# Nanobody mutations against a tetratricopeptide repeat protein

The target is a tetratricopeptide repeat protein from Enterobacteriaceae.

Target sequence: MKELENPRIESKVNSFVEKGNELHDDKKYAQALEQYEKAWSILPEPKPEWQVANWISANIFSAYFDLGDYNEAKKWGEMTLQTRGSEIDTAPSIWVWFVMS

Starting nanobody, numbered sequentially along the chain: QVQLQESGGGLVQAGGSLRLSCAVSGILFSKYNMYWYRQAPGKQRELVAIIFSDGDTYYADSAKGRFTISRDNTKNTVYLQMDNLKPEDTAVYYCNAEYRFMSYWGQGTQVTVSS

Here is the predicted structure of the unmutated complex.
């Protein structure tokens, strides 16, 4: 998995993720999703190759699951598996694997 | 960016002690749970100890009573005190930081325990 190369994009992504994480910790899942999806939307293509894409998609999955929107959660769980790459033991990928099974 | 740097490894005789350190930069350290893992040659990486952001700890059975994990949020550093070392503790020791699925790894430090 790769790190983002453009510092301006990286800074914006990190800002959205930080806001999303605070809202997620406060159990404000819909607001957290708004922030996480903003972060996702500005990732350069192909999105699955970025390490941060794995983390963002796992958090989007978790927030939809907690909202009870299992169709969206399944979609984002599948995206998290695509962003895992060949590494066998990243915590987000392992967690999504267990929840989806 | 984010860096985790382990130090304090080395060669020690059985029964001896070592203190590992992991210095962390580029994250808001106080929010992260900190982990020590180890990997011996030909074996899978295994959890050794956890210190949570709230200060609670967890130890694998192999570490209980001999190892102590601690953190200093003012120095952005996590420690592993290892006492009564045994040859089976020989491994590369890795620190790991996790928060909200974000996961960062150090490069590891070698610990070798001779009989």
């Amino acid at each position: 998995m790769k790190e983002l190369e453009n510092p301006r994009i990286e800074s914006k992504v990190n800002s959205f993720v930080e806001k999303g994480n605070e809202l997620h910790d406060d159990k404000k899942y819909a607001q957290a999703l708004e922030q996480y999806e903003k972060a996702w939307s500005i990732l350069p293509e192909p999105k699955p190759e970025w390490q941060v894409a794995n983390w963002i998609s796992a958090n989007i999955f978790s927030a939809y699951f907690d909202l009870g929107d299992y169709n969206e959660a399944k979609k984002w769980g599948e995206m998290t598996l695509q962003t895992r790459g060949s590494e066998i033991d990243t915590a987000p990928s392992i967690w999504v694997w267990f929840v989806m099974s | 960016q984010v860096q985790l740097q382990e130090s304090g490894g080395g060669l020690v005789q059985a029964g001896g002690s070592l203190r590992l350190s992991c210095a962390v930069s580029g994250i808001l350290f106080s929010k992260y749970n900190m982990y020590w893992y180890r990997q011996a040659p030909g074996k899978q990486r295994e959890l050794v100890a956890i210190i949570f952001s709230d200060g609670d700890t967890y130890y694998a059975d192999s570490a209980k009573g001999r190892f102590t994990i601690s953190r200093d949020n003012t120095k952005n550093t996590v420690y592993l005190q290892m006492d009564n070392l045994k040859p089976e503790d020989t491994a590369v020791y890795y620190c790991n930081a996790e928060y909200r699925f974000m996961s960062y790894w150090g490069q590891g430090t070698q610990v070798t325990v001779s009989s």

All structures and binding outcomes here are computer predictions, not measurements.

## The CDR3 loop

Does F101Y/M102V leave the nanobody's predicted binding intact?

Result: No, it impairs predicted binding. The mutations add a hydroxyl to one CDR3 side chain and shorten its neighbour. Neither this design nor the starting one docks reliably, so contacts cannot explain the drop.

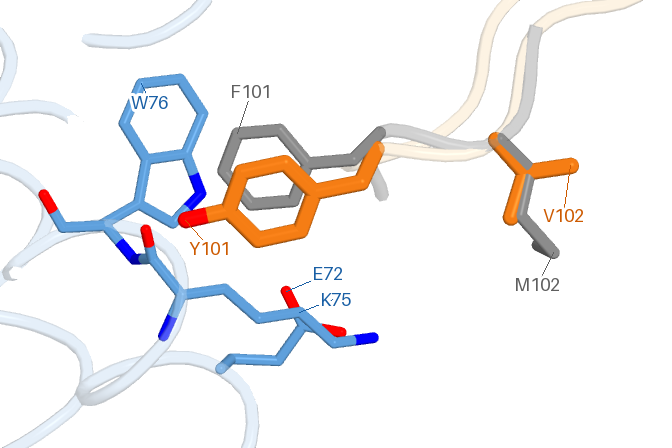
F101Y/M102V near target E72, K75 and W76, with the old binder overlaid on the new pose, old side chains gray, new ones orange and target residues blue. Throughout, dashed lines are the polar contacts of just the one model drawn; a bond that most other predictions lack is treated as absent in the text.

Might the M102W/S103W design be expected to bind more poorly?

Result: Yes, poorer binding is expected. Two bulky tryptophans give CDR3 more surface to bury, but the model still finds no convincing placement.

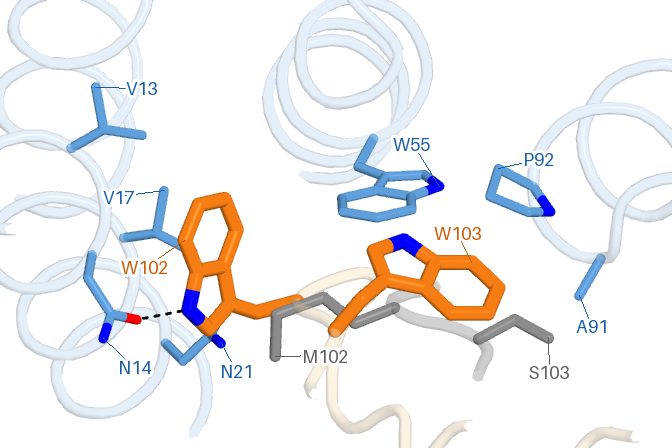
M102W/S103W beside target N14, V17, W55 and P92.

Would E98D/M102S disrupt binding in the model?

Result: Yes, modelled binding suffers. Both CDR3 side chains shrink, with the negative charge at 98 preserved. The docking remains uncertain, and the starting nanobody is still the running best.

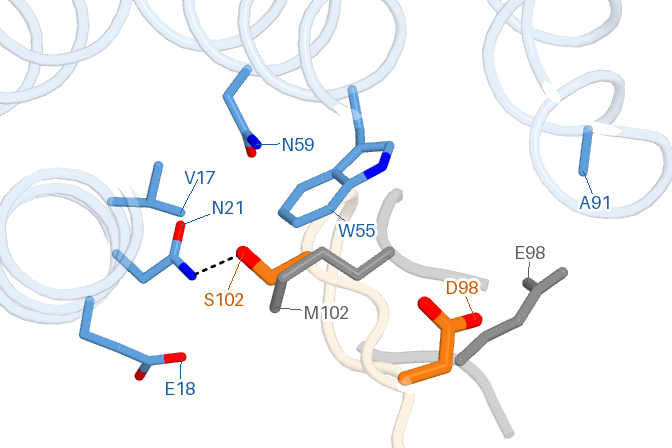
E98D/M102S beside target V17, E18, N21 and W55.

Does Y99W/S103G leave predicted binding intact?

Result: Yes, and it improves the prediction greatly, making this the running best. A well-defined complex appears. Binder W99 lies against target E18, N21 and E22, with a backbone hydrogen bond to N21 and another hydrogen bond to D25, while binder G103 only grazes target W55. Tryptophan's broad ring and NH donor plausibly suit this polar helical surface, though the two mutations are not tested apart.

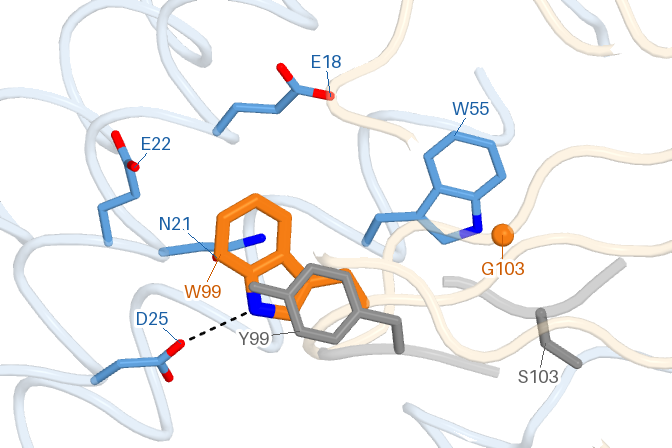
Y99W/S103G with target E18, N21, E22, D25 and W55.

## CDR3 with CDR1 and CDR2

Might adding L28Y/Y104R be expected to weaken binding?

Result: No; this design should bind better, and it becomes the running best. In CDR3, R104 keeps the tyrosine's hydrogen bond to target N14 and its packing against W55, and adds a salt bridge to target E10. In CDR1, Y28 retains a backbone hydrogen bond to target E18 without leucine's packing there, and binder M102 loses contact with target N14. The new charge pair may explain the gain, but either mutation could contribute.

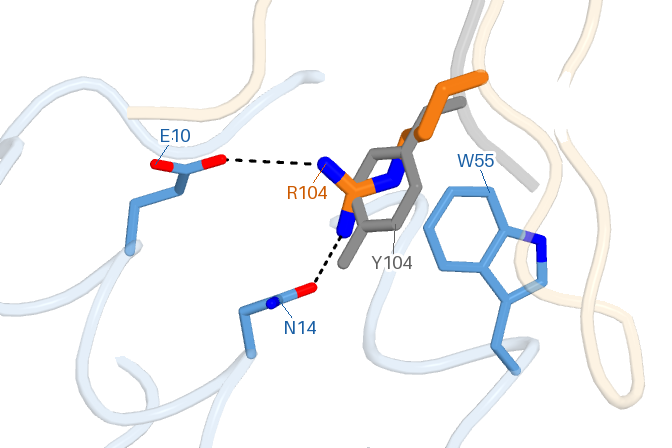
Y104R with target E10, N14 and W55.

Would W99Y/M102S disrupt modelled binding?

Result: Yes, predicted binding is severely disrupted. In the running best, W99 covers target E18, N21 and E22, and binder M102 rests against target V17, E18 and W55. With smaller side chains at both positions, no reliable complex forms, perhaps because too much packing surface is gone.

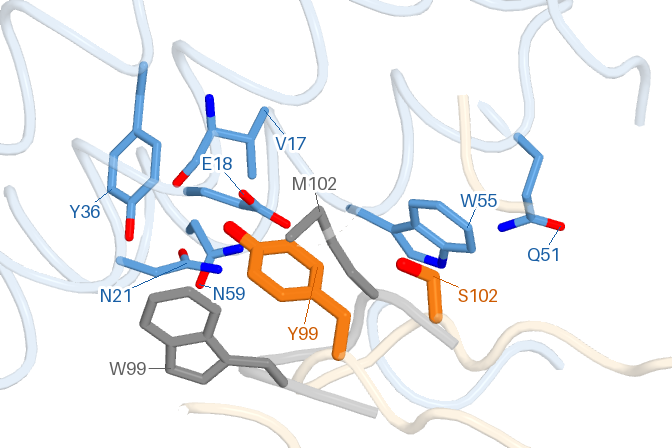
W99Y/M102S overlaid on the earlier pose, near target V17, E18, N21 and W55.

Does F52Y/G103S preserve predicted binding?

Result: Yes, and the prediction improves, so both mutations join the running best. Binder position 52, in CDR2, makes no lasting target contact with either ring, and position 103 only brushes target W55 before and after. The contacts do not explain the gain. Serine's return does suggest that the earlier advance did not depend on glycine.

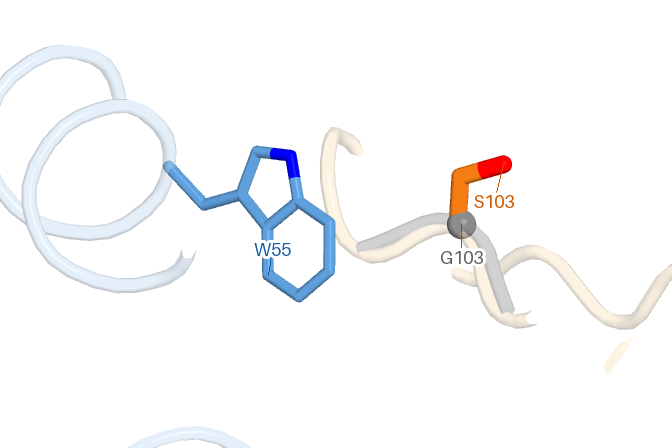
G103S beside target W55.

## CDR1 and the middle of CDR3

Might the Y28F/F101Y design be expected to bind more poorly?

Result: Yes, weaker binding is expected. Binder F101 nestles against target W55, A58, P92 and W95. Tyrosine keeps the backbone hydrogen bond to W55 but loses P92 and W95, so its hydroxyl may fit this nonpolar patch badly. Binder position 28 also trades its backbone hydrogen bond to target E18 for packing against E18 and E22, and nearby CDR1 contacts rearrange.

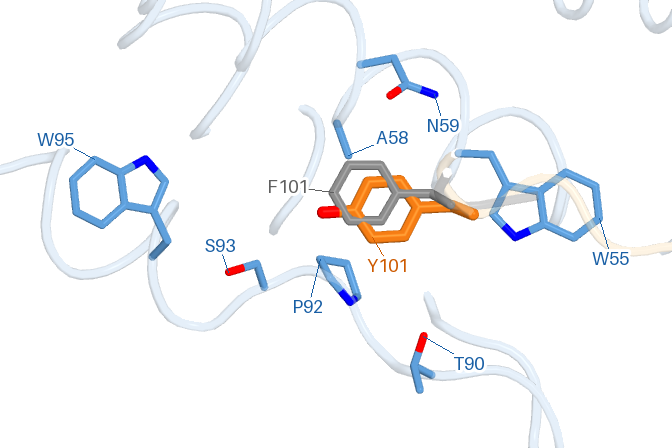
F101Y among target W55, A58, P92 and W95.

Would G26Y/R100K disrupt binding in the model?

Result: Yes, computed binding falls sharply. Like arginine, binder K100 lies against target N21 and H24 and forms a salt bridge with D25. The visible losses are in CDR1: Y26 lacks glycine's backbone hydrogen bond to target N14, binder Y28 loses its own to target E18, and binder K31 switches from target E22 to D25. Glycine may permit a loop shape that tyrosine cannot, although the lysine could also be costly.

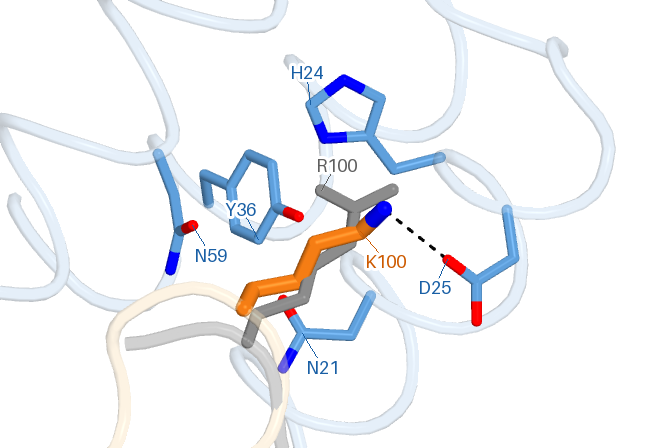
R100K with target N21, H24 and D25.

Does I27T/Y28Q leave predicted binding intact?

Result: No, it badly impairs predicted binding. Binder I27 only skims target N14 and E18, and threonine makes no stable contact. Binder Q28 hydrogen-bonds to target E22, replacing the backbone bond to E18. Binder G26 loses its bond to target N14 and binder Y32 its packing against target E18, so these more polar residues may reshape CDR1. New contacts elsewhere do not compensate.

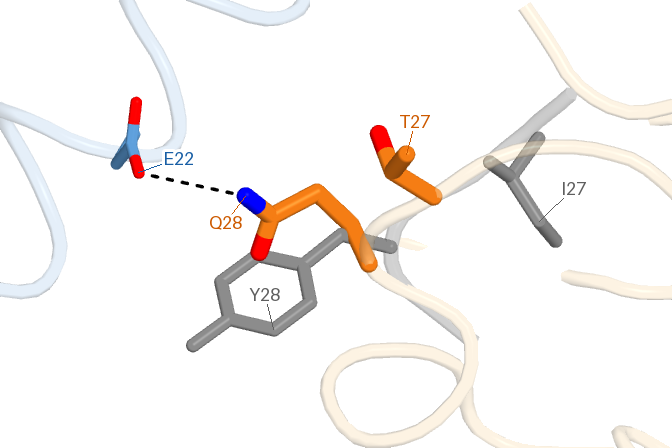
I27T/Y28Q near target E22, with the old binder overlaid on the new pose.

Might W99D/R100M be expected to weaken binding?

Result: Yes, much poorer binding is expected, and the docking becomes uncertain. Binder W99 and R100 both engage target D25, through a hydrogen bond and a salt bridge respectively. The mutations remove a positive charge and introduce a negative one, which target E18, E22 and D25 would probably repel.

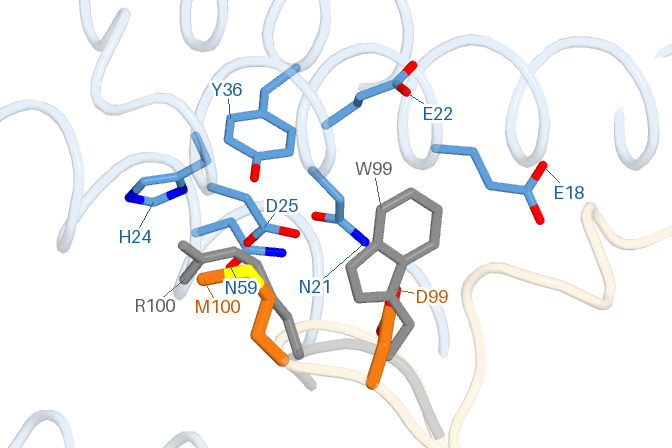
W99D/R100M overlaid on the earlier pose, near target E18, E22, H24 and D25.

Would I27T/F101I disrupt modelled binding?

Result: Yes, binding is predicted to weaken. Binder I101 reaches the same target residues as phenylalanine, W55, A58, P92 and W95, but loses the backbone hydrogen bond to W55. Binder T27 makes no lasting contact, and CDR1 loses its backbone bonds to target N14 and E18. Either loop could account for the decline.

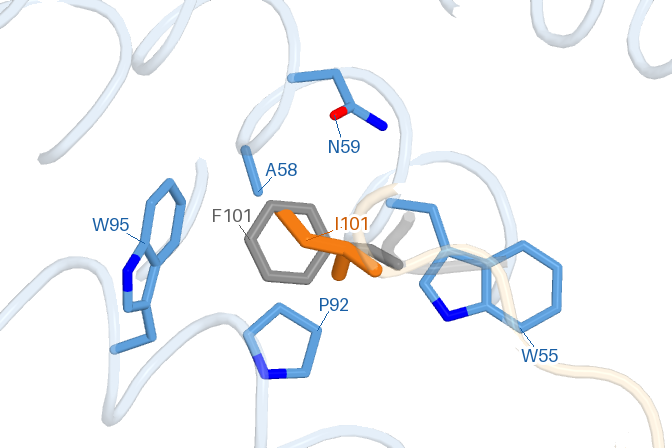
F101I among target W55, A58, P92 and W95.

## Along the target's helices

Does W99Y/M102S leave predicted binding intact now that the running best carries Y52 and S103?

Result: No, the prediction is again far worse, though this time there is a complex to inspect. Binder Y99 hydrogen-bonds to target D25 and the N21 backbone but lacks tryptophan's packing against E18 and E22. Binder S102 touches target W55 but no longer V17, and CDR1 loses bonds to target N14 and E22. Hydrogen bonding seems a poor substitute for the larger side chains' coverage.

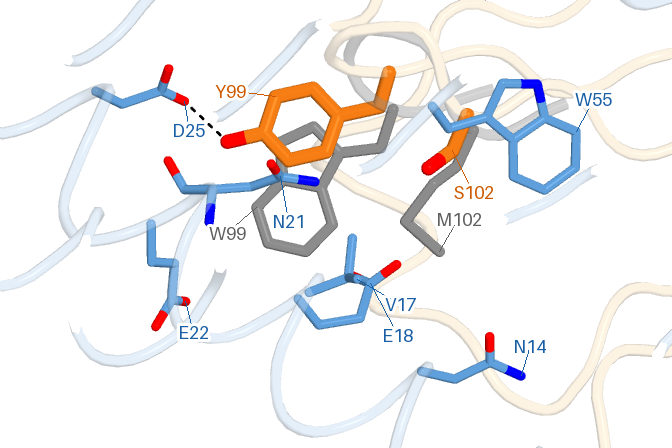
W99Y/M102S with target V17, E18, N21, E22, D25 and W55.

Might the W99N/R104F design be expected to bind more poorly?

Result: Yes, far poorer binding is expected, and the model cannot place the nanobody with confidence. Asparagine lacks the ring that binder W99 spreads over target E18, N21 and E22, and phenylalanine cannot reproduce the salt bridge from binder R104 to target E10. Both losses may matter.

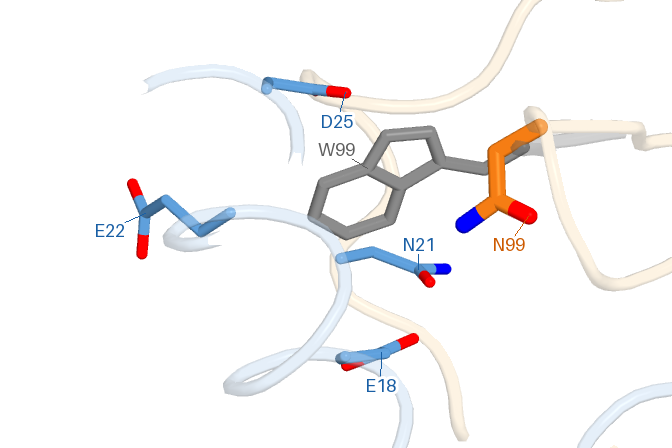
W99N overlaid on the earlier pose, near target E18, N21, E22 and D25.

Would Y32W/F101I disrupt binding in the model?

Result: Yes, modelled binding is heavily disrupted. In CDR1, W32 keeps a hydrogen bond to target E18 but loses tyrosine's packing there. Binder I101 again lacks the backbone bond to target W55, and here touches N59 instead of W95. Both designs with I101 fare worse, hinting that this patch prefers a flat ring, though neither isolates the mutation.

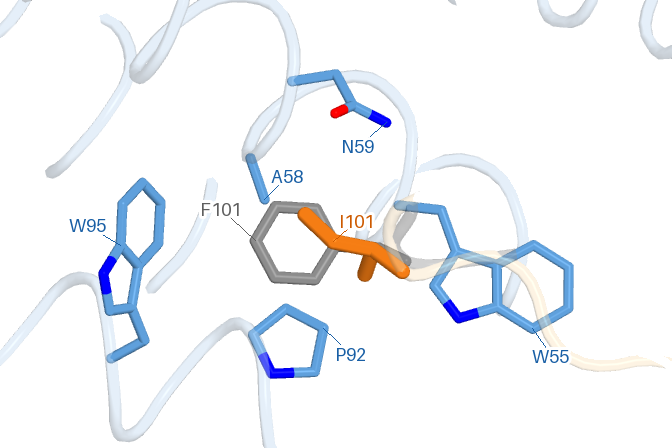
F101I beside target W55, A58, N59, P92 and W95.

Does W99R/R104Y preserve predicted binding?

Result: No, predicted binding drops steeply. Binder R99 forms salt bridges with target E18, E22 and D25, but of tryptophan's packing it retains only N21. Binder Y104 stays against target W55 without the salt bridge to E10, and binder G26 loses its bond to target N14. Matching charges at 99 apparently cannot make up for what this design gives away.

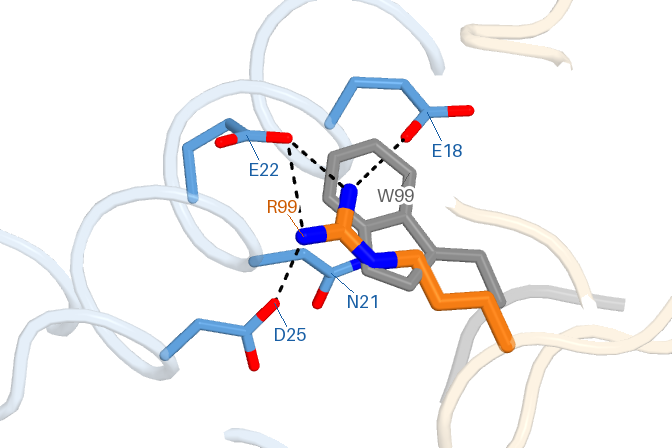
W99R with target E18, N21, E22 and D25.

Might I27L/R100L be expected to weaken binding?

Result: Yes, much weaker binding is expected. Binder L100 loses arginine's packing against target N21 and H24 and its salt bridge to D25, and neither new leucine holds a stable contact. The nanobody shifts on the target, and CDR1 loses bonds to target N14, E18 and E22. Arginine may help fix the orientation, though the change at 27 could also play a part.

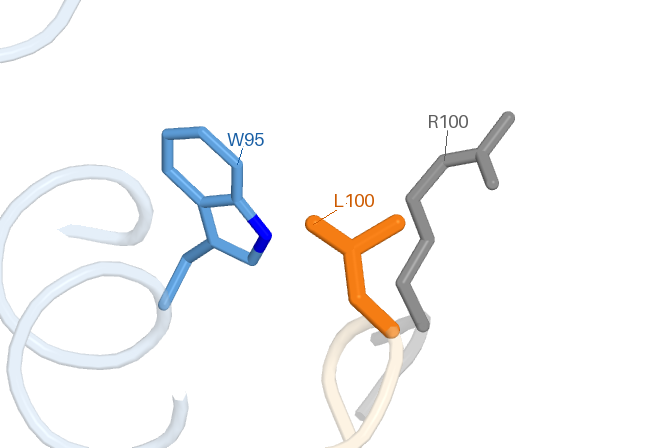
R100L near target W95, with the old binder overlaid on the new pose.

Would R100Q/F101T disrupt modelled binding?

Result: Yes, modelled binding is badly disrupted, and no dependable complex emerges. Glutamine lacks the charge that pairs binder R100 with target D25, and threonine is probably too small and polar to replace binder F101 against target W55, A58, P92 and W95.

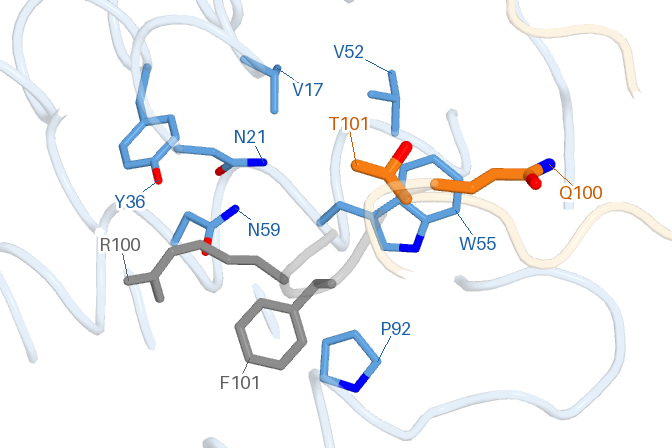
R100Q/F101T overlaid on the earlier pose, near target N21, W55, N59 and P92.

Does Y28I/R100L leave predicted binding intact?

Result: No, the predicted loss is large. Binder I28 keeps the backbone hydrogen bond to target E18 and adds packing there. This time binder L100 still lies against target N21 and H24, leaving the salt bridge to D25 as the only contact lost. That points to a role for the charge at 100, without ruling out a cost from I28.

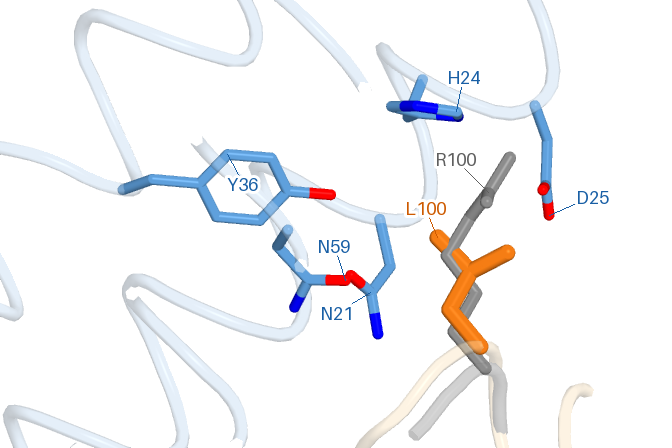
R100L with target N21, H24 and D25.

## The whole interface

The best design overall carries L28Y/F52Y/Y99W/Y104R, with position 103 back at its original serine. It forms a confidently modelled complex and is predicted to bind far better than the starting nanobody.

Final sequence: QVQLQESGGGLVQAGGSLRLSCAVSGIYFSKYNMYWYRQAPGKQRELVAIIYSDGDTYYADSAKGRFTISRDNTKNTVYLQMDNLKPEDTAVYYCNAEWRFMSRWGQGTQVTVSS

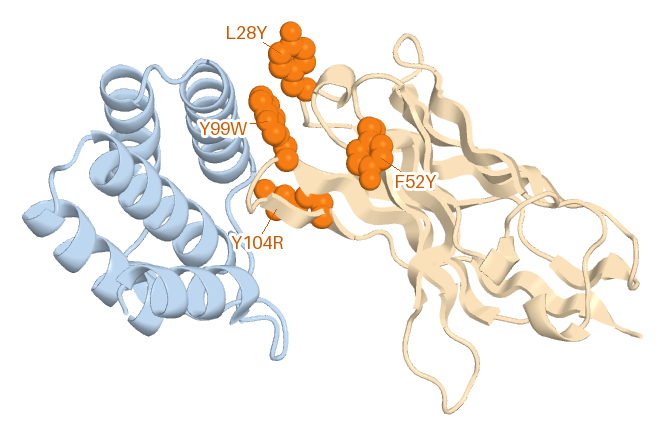
The final complex, with the target pale blue, the binder pale orange and the side chains that differ from the start as orange spheres.

The predictions favor a binder whose CDR3 spans an acidic helix and a neighbouring nonpolar patch on the target. On the acidic side, they favor a broad tryptophan at 99 over target E18, N21 and E22, with arginines at 100 and 104 to pair with target D25 and E10. On the nonpolar side, they favor phenylalanine at 101 against target W55, A58, P92 and W95, and methionine at 102 against target V17 and W55. CDR1 adds backbone hydrogen bonds from G26 and Y28 to target N14 and E18, while binder K31 pairs with target E22 and binder Y32 engages target E18.

The predictions argue against a smaller or charged residue at 99, losing the positive charge at 100 or 104, a hydroxyl or branched side chain at 101, and a shorter one at 102. They also discourage mutations that unsettle CDR1, even where new contacts appear. Because every mutation is tested alongside another, each of these preferences remains an inference.